# Side-chain swaps in a minibinder designed against a dienelactone hydrolase

The target was a dienelactone hydrolase from Actinomycetes, or possibly one domain of that protein. Its binding site was a surface of helices and loops, with hydrophobic side chains in the middle and acidic ones around the rim. None of the binders was made or assayed, so every structure and outcome here is a computed prediction.

Target sequence: MAEVLLFHHAQGLTSGVQEFAETLRGAGHTVHVPDLFDGHVFDDLEAGLAYAGEVGFGTVMGRGQQTVDTLPAALVYAGFSLGVLPAQMLAQTRPGARGALFYHSCVPTAEFDSPWPAGVPVQIHGMDADPFFAGEGDIDAARALVKETELAELFVYPGEQHLFADSSLSSYDPAAAQLLTERTLTFLAALR

Starting binder sequence: MRPRRFVDEFKRLLAEYDDDSDEARRLLRDEFLIAMVRESGDSSDANIALFRWLFRQLYAEFRR

Modelled complex:
Amino acid sequence: MAEVLLFHHAQGLTSGVQEFAETLRGAGHTVHVPDLFDGHVFDDLEAGLAYAGEVGFGTVMGRGQQTVDTLPAALVYAGFSLGVLPAQMLAQTRPGARGALFYHSCVPTAEFDSPWPAGVPVQIHGMDADPFFAGEGDIDAARALVKETELAELFVYPGEQHLFADSSLSSYDPAAAQLLTERTLTFLAALR
Amino acid sequence: MRPRRFVDEFKRLLAEYDDDSDEARRLLRDEFLIAMVRESGDSSDANIALFRWLFRQLYAEFRR
């Protein structure tokens, strides 16, 4: 049984993200899924990024960070793409993290001016030909994290889709999403 | 209102660089980061990390 704080991607809190959260809840976990976009959901990445810029990226990030003010210290931080940024920042800087789950993105630990915390396991998942994850260097950050701690696992899937785990998007890959979900549930079940 | 222009700002900067060499990409990134820090008024490490990540996403989206 884990308590998970899950941050959505730049298209908003989609029904696919909500369904993923319900899958984890069905396995007995507590899952918090804050809506960083005030109920707005977008059909594509550009529209979602434009909305986030309209609100202010600092405001969106602050909404994510403020969520923890009412939550215990012992959390698993999870994120889809854009959502990895607050998840990774909190996992690295807020004491008590039990684990982290980064889907479709990862940034160098130096971006948050803190090493990866000792004893905190993490999984990073992404496709090998995803132009965002693989093409722009997030996979290199994930590989560096695997070298930094033996508690990091990088799962690379064949394909080119960004957000392949979101069942509401055209990028959805059911087979890859199922495997990602199984690995997530195994990870959560193994946490101490 | 004003943040809705950041995609337009990126596209404007991208149009100033008519090749995709590593040097041109680095210069574009640096100009984008300066513009975003100036626009936001926030030069914290977390915010700069966000803008570096954002640059990579926009570059991947629009350079294709």

The 64-residue binder had three helices, and helix 3 supplied most of the interface. Its Trp53 lay against target Ser81, Leu82 and Leu85 and hydrogen-bonded to target Ser105, while its Leu50 met target Phe57 and Leu85. All swaps were in the binder. Each step was built on and compared with the current lead, initially the starting design.

## Step 1

Ala46→Lys/Leu54→Ala, both in helix 3, scored level with the starting design and was not kept. The longer Lys46 reached target Met89, which alanine had only grazed. Shortening binder Leu54 preserved contact with target Phe57 but gave up target Leu49, which binder Leu58 now met instead. These gains and losses may have cancelled.

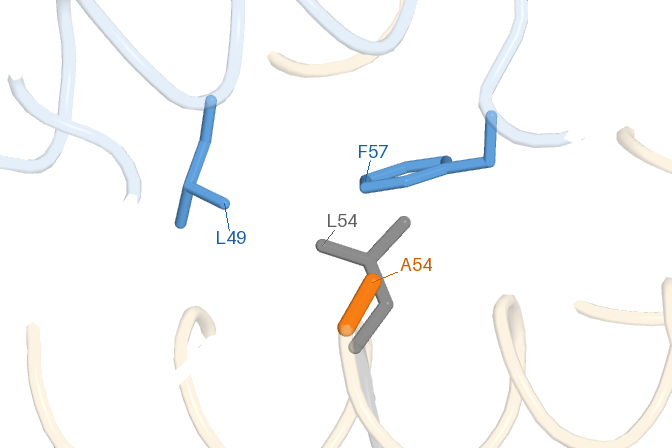
Leu54→Ala near target Leu49 and Phe57, with the old side chain gray, the new one orange and target residues blue, as in all close-ups. In every panel, a dashed line is a polar contact in that particular model; a bond that most other predictions lack is treated as absent in the text.

## Step 2

Phe6→His/Arg56→Ala gave a poorer predicted binder and was discarded. Binder Phe6, in helix 1, had covered target Leu49, Ala50, Gly53 and Phe57. Binder Arg56, in helix 3, had formed a salt bridge with target Asp138 and a hydrogen bond to the backbone of target Glu136. The variant could not be placed reliably on the target. Either a more polar ring on a hydrophobic patch or the missing positive charge could have been responsible.

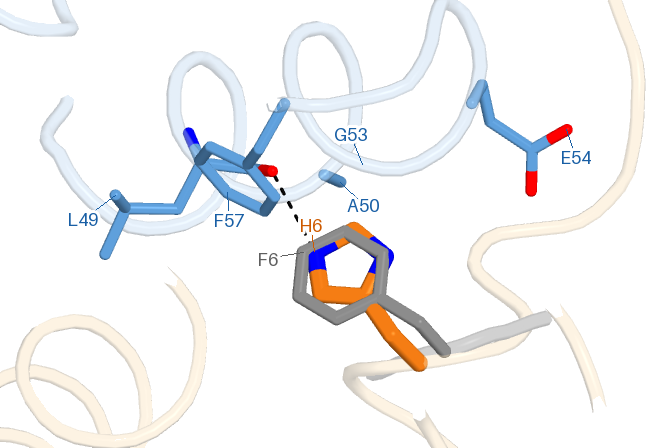
Phe6→His with target Leu49, Ala50, Gly53, Glu54 and Phe57.

## Step 3

Val7→Ala/Arg25→Asp/Asn47→Leu left predicted binding essentially unchanged, and the starting design remained the current lead. Shrinking binder residue 7 removed its contact with target Glu46, and reversing the charge at binder residue 25, in helix 2, ended a salt bridge with target Glu136. Binder Lys11 and Phe62 also lost hold of target Glu46. However, the new Leu47 in helix 3 settled against target Phe57, as did binder Phe51. Added hydrophobic contact may have offset the losses.

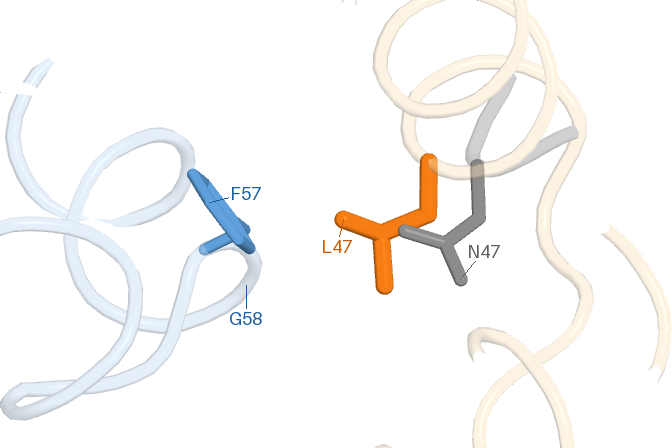
Asn47→Leu beside target Phe57 and Gly58.

## Step 4

Asn47→Met produced a large predicted gain and became the current lead. The asparagine had only skimmed target Gly58, whereas methionine rested against both Gly58 and Phe57. Elsewhere, binder Ala49 picked up target Phe112, and binder Glu61 lost target Phe132. As the only swap, methionine could be credited with the gain. Its flexible, nonpolar chain probably suited an aromatic ring and the exposed backbone of a glycine better than a short polar amide did.

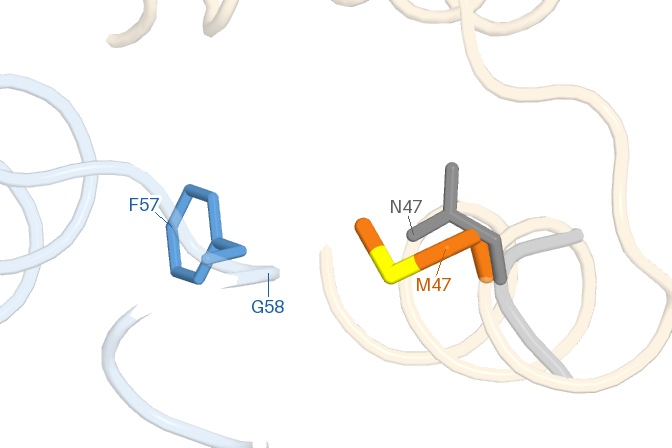
Asn47→Met beside target Phe57 and Gly58.

## Step 5

Phe6→Val/Val7→Pro, at the start of helix 1, was predicted to improve binding, and both swaps were carried forward. Val6 only brushed target Gly53 and Phe57, where phenylalanine had made firm contact. Pro7 kept the contacts with target Glu46 and Ala50 and took over target Leu49 from its neighbor. Binder Arg5 gained target Ala50, and binder Leu50 gained target Met61. There were apparent costs too: binder Asp8 approached the like-charged target Glu46, and binder Arg63 lost its salt bridge with target Glu136.

Proline is well tolerated in the first turn of a helix and may have stiffened this segment, although the two swaps could not be credited separately.

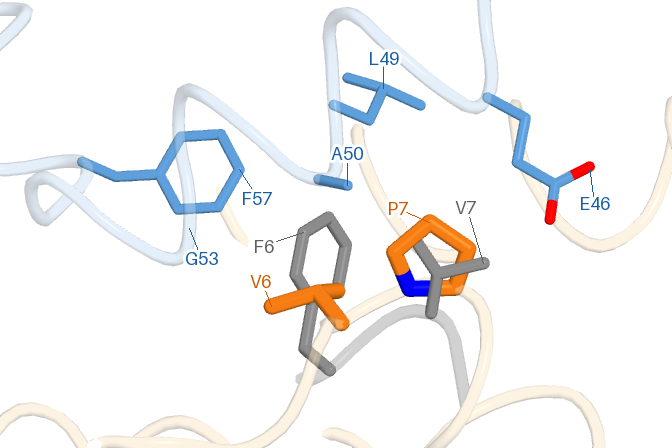
Phe6→Val/Val7→Pro with target Glu46, Leu49, Ala50, Gly53 and Phe57.

## Step 6

Arg2→Val/Arg25→Lys/Leu58→Ile scored far below the current lead and was dropped. Val2, in the binder's N-terminal loop, came only lightly against target Glu54, and Lys25 preserved the salt bridge with target Glu136. In helix 3, Ile58 retained little of the leucine's contact with target Leu49. Binder Pro7 also lost target Glu46 and Leu49, and binder Arg5 lost target Ala50. Loosening around helix 1 was a plausible cause, but it could not be traced to one swap.

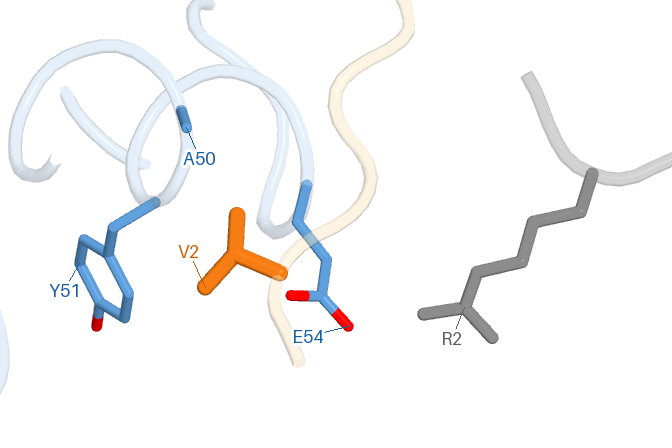
Arg2→Val with target Ala50, Tyr51 and Glu54, the old binder laid onto the new pose.

## Step 7

Gln57→Asn, in helix 3, caused a large predicted loss and was not retained. The glutamine had lain against target Leu45 and Phe132. Asparagine, with the same amide on a chain one carbon shorter, made no lasting contact. The binder shifted on the target, and its Trp53 also lost target Phe132. With these neighboring residues, the shorter side chain apparently left too little nonpolar surface against that patch.

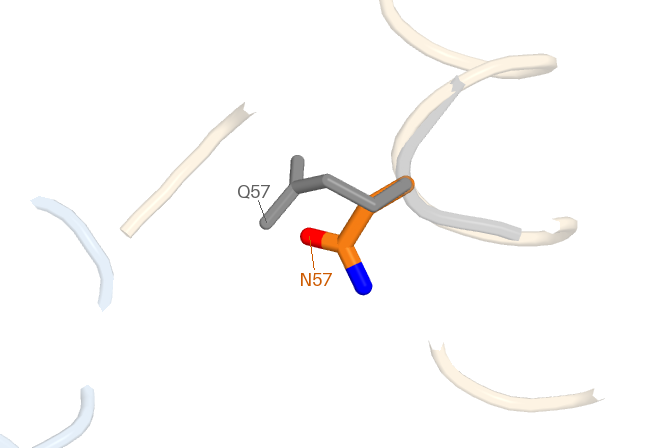
Gln57→Asn, with the old binder laid onto the new pose and no target residue near enough to be drawn.

## Step 8

Val6→His made a much poorer predicted binder, so valine stayed. Histidine actually made fuller contact with target Gly53 and Phe57, and binder Arg56 gained a hydrogen bond to the backbone of target Glu136, although binder Trp53 lost target Phe132. These contacts did not readily explain so large a drop. One possibility, consistent with step 2, was that burying a polar ring on this nonpolar surface cost more than the extra contact returned.

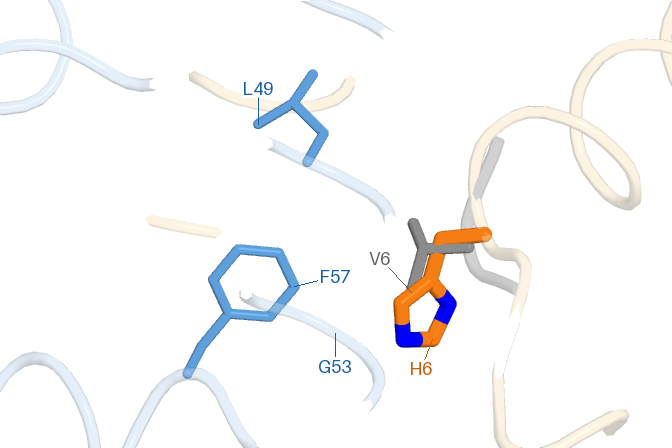
Val6→His with target Leu49, Gly53 and Phe57.

## Step 9

Ser43→Asp/Gln57→Asn was predicted to impair binding severely, and neither swap was kept. Binder Ser43, in the loop before helix 3, had made no persistent contact, while binder Gln57 had met target Leu45 and Phe132. No dependable binding mode emerged for the variant. Asn57 alone had given a large loss in step 7, so any effect of the added negative charge remained unresolved.

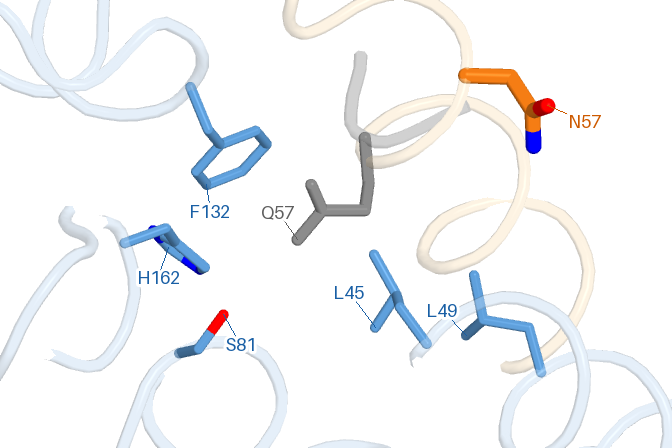
Gln57→Asn with target Leu45, Leu49, Ser81, Phe132 and His162, the variant laid onto the earlier design's pose.

## Step 10

Arg25→Glu/Arg29→Ser/Ile34→Thr, all in helix 2, scored well below the current lead and was set aside. The variant's position on the target was uncertain. Of the replaced residues, only Arg25 had engaged the target, through its salt bridge with Glu136. Charge repulsion was a possible cause, though aspartate at this position had been tolerated alongside other swaps in step 3. The changes at binder positions 29 and 34 might also have disturbed the fold.

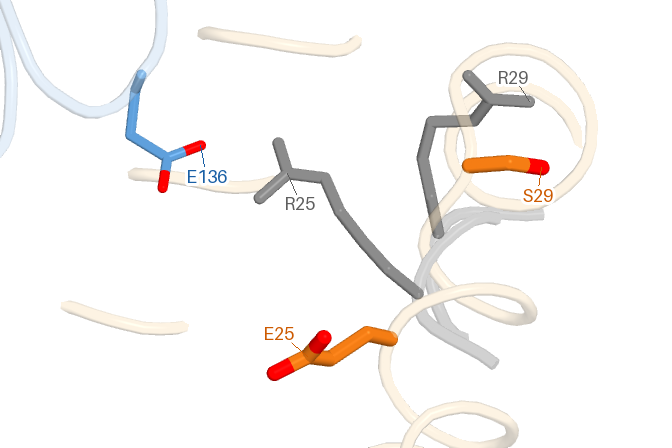
Arg25→Glu/Arg29→Ser with target Glu136, the variant laid onto the earlier design's pose.

## Step 11

With Pro7→Leu, the design was a far poorer predicted binder, and proline was retained. Leucine still touched target Glu46 and Ala50 but not Leu49. Binder Arg5 left target Ala50, and binder Met36 left target Phe57. Moving binder Asp8 away from target Glu46 did not make up for this. Because leucine is larger and also hydrophobic, the result suggested that proline contributed through its compact shape or its backbone restraint.

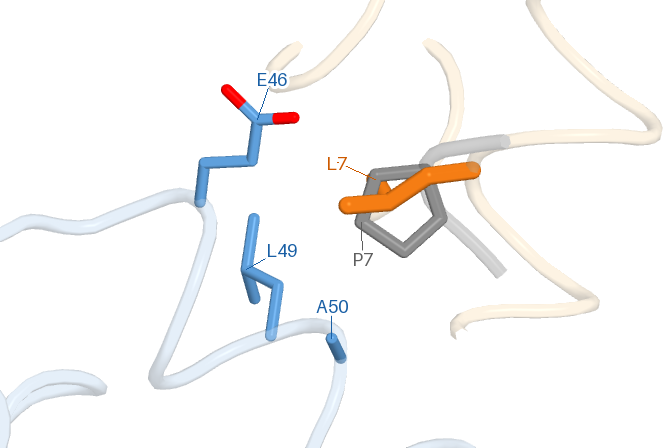
Pro7→Leu with target Glu46, Leu49 and Ala50.

## Step 12

Pro7→Glu/Arg56→Gln led to a large predicted loss and was discarded. The variant had no well-defined placement on the target. Glutamate introduced a negative charge where binder Pro7 had sat beside target Glu46. Neutral glutamine could not reproduce the salt bridge between binder Arg56 and target Asp138. Both swaps seemed ill suited to an acidic rim, and their effects could not be separated.

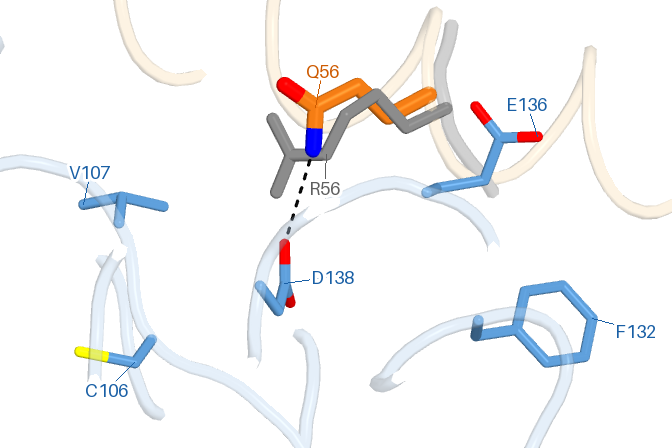
Arg56→Gln with target Cys106, Val107, Phe132, Glu136 and Asp138.

## Step 13

Arg5→Lys/Gln57→Val/Tyr59→Asn scored on a par with the current lead and did not replace it. Lys5 maintained the loop's contact with target Ala50. In helix 3, Val57 kept target Phe132 but lost Leu45, while Asn59 hydrogen-bonded to target Glu136, which tyrosine had hardly reached. Binder Trp53 gained target Leu49, and binder Met36 lost target Phe57. Glutamine was thus replaceable in this combination, perhaps because valine still offered nonpolar surface to target Phe132.

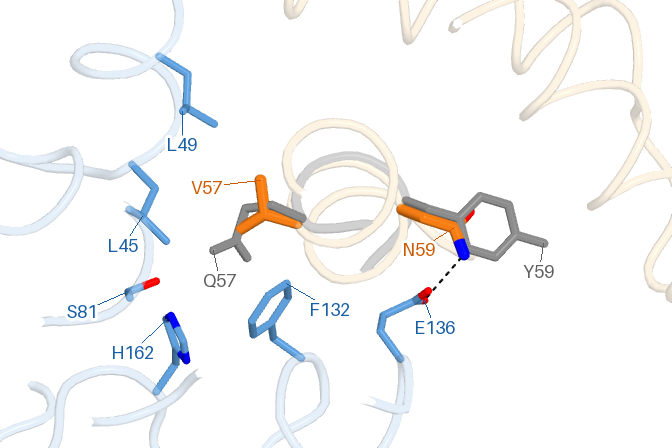
Gln57→Val/Tyr59→Asn with target Leu45, Leu49, Ser81, Phe132, Glu136 and His162.

## Step 14

Arg56→Phe was predicted to impair binding sharply and was not adopted. The arginine had lain along target Phe132 and Glu136 while pairing with Asp138. With phenylalanine in its place, no reliable complex was obtained. An aromatic ring could in principle stack against target Phe132, but it offered nothing to the nearby carboxylates. This lone swap suggested that the position needed arginine's charge and reach, in agreement with steps 2 and 12.

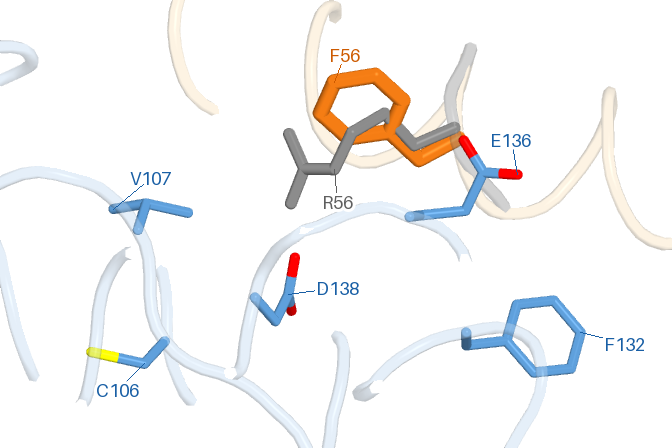
Arg56→Phe with target Cys106, Val107, Phe132, Glu136 and Asp138.

## Step 15

Arg25→Gly scored far below the current lead, which kept its arginine. The swap removed the side chain that had paired with target Glu136, and the binder's placement became uncertain. Glycine also tends to destabilize helices. The salt bridge was probably only part of the explanation, since the variant in step 3 had lost it without a net penalty and the one in step 6 had fared badly while keeping it.

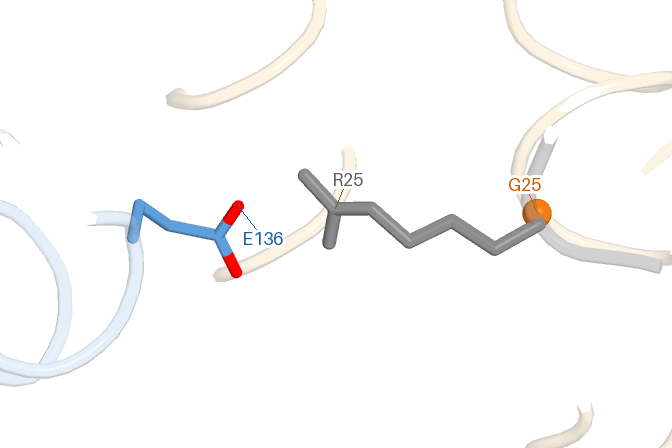
Arg25→Gly with target Glu136, the variant laid onto the earlier design's pose.

## Step 16

Arg56→Leu/Ala60→Val brought a large predicted loss, and both swaps were dropped. Again no convincing binding mode was found. Leucine could not pair with target Asp138, and valine added branched bulk where binder Ala60 had fitted against target Phe132. Given step 14, removing the arginine was probably sufficient, leaving the effect of Val60 unknown.

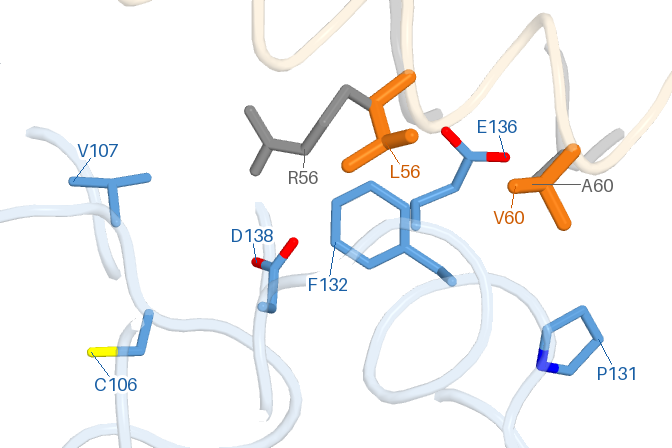
Arg56→Leu/Ala60→Val with target Cys106, Val107, Pro131, Phe132, Glu136 and Asp138, the variant laid onto the earlier design's pose.

## Step 17

Leu54→Val/Gln57→Asn/Glu61→Ile, along one face of helix 3, gave a better predicted binder and became the current lead. Ile61 lay against target Leu45 and Phe132, where glutamate had only grazed Leu45. Val54 kept target Phe57 but gave up Leu49. Asn57 now held both target Leu45 and Phe132, unlike in step 7. Binder Pro7 lost target Leu49, and binder Trp53 lost target Phe132.

Isoleucine may have supplied the nonpolar cover that asparagine lacked, or the smaller Val54 may have let the helix sit closer. Neither was examined alone, but a swap that had been harmful by itself was accommodated once its neighbors changed.

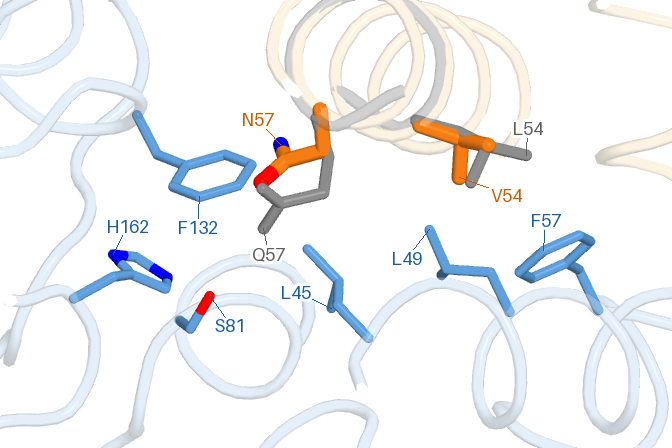
Leu54→Val/Gln57→Asn with target Leu45, Leu49, Phe57, Ser81, Phe132 and His162.

## Step 18

Arg5→Thr/Phe62→Tyr made no appreciable difference to predicted binding and was not carried forward. Thr5 touched target Ala50, as arginine and lysine had, suggesting that this loop position did not need a charge. Near the end of helix 3, Tyr62 kept the ring's contact with target Glu46 and added a hydrogen bond to it. Binder Pro7 regained target Leu49. The new bond may have added little because water competes for polar groups at an interface's edge.

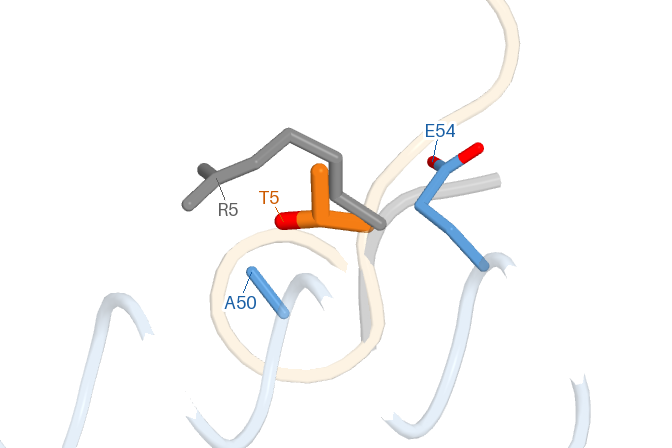
Arg5→Thr with target Ala50 and Glu54.

## The resulting design

The best design overall came from step 17 and carried Phe6→Val/Val7→Pro/Asn47→Met/Leu54→Val/Gln57→Asn/Glu61→Ile. It scored far above the starting design, and its interface was predicted with confidence.

Final binder sequence: MRPRRVPDEFKRLLAEYDDDSDEARRLLRDEFLIAMVRESGDSSDAMIALFRWVFRNLYAIFRR

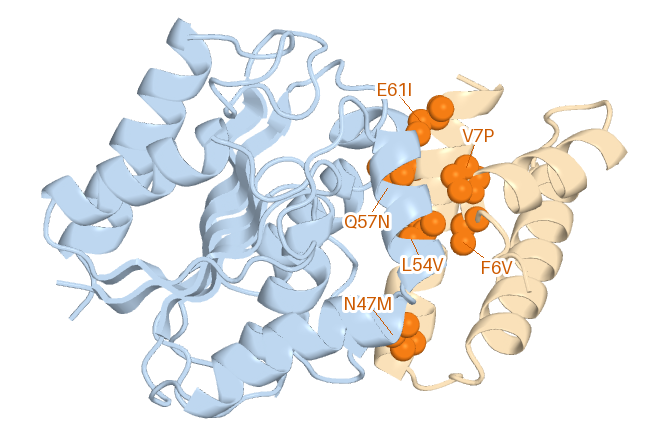
The whole final complex, with the target pale blue, the binder pale orange and the side chains that differ from the start shown as orange spheres.

## What the predictions favored

The predictions favored nonpolar coverage of the target's hydrophobic residues, mainly from helix 3. Binder Met47, against target Phe57 and Gly58, was the clearest single gain, and binder Met36, Leu50, Phe51 and Val54 also gathered around that phenylalanine. Binder Trp53 met target Ser81, Leu82, Leu85 and Ser105, but like Leu50 it was never varied, so its importance was inferred from contacts alone. Target Leu45 and Phe132 were best served by binder Asn57 and Ile61, introduced together with Val54. In helix 1, the compact pair Val6 and Pro7 was preferred.

At the acidic rim, the predictions favored arginine at binder position 56, paired with target Asp138; every variant without it scored lower. Arginine at binder position 25, opposite target Glu136, was also worth keeping, though the evidence was less uniform. Binder positions 5, 59 and 62 appeared more permissive, and new hydrogen bonds from the latter two brought no net predicted gain.

The swaps to avoid were histidine at binder position 6, leucine or probably glutamate at 7, glycine at 25, uncharged residues at 56, and asparagine at 57 without accompanying changes to its neighbors.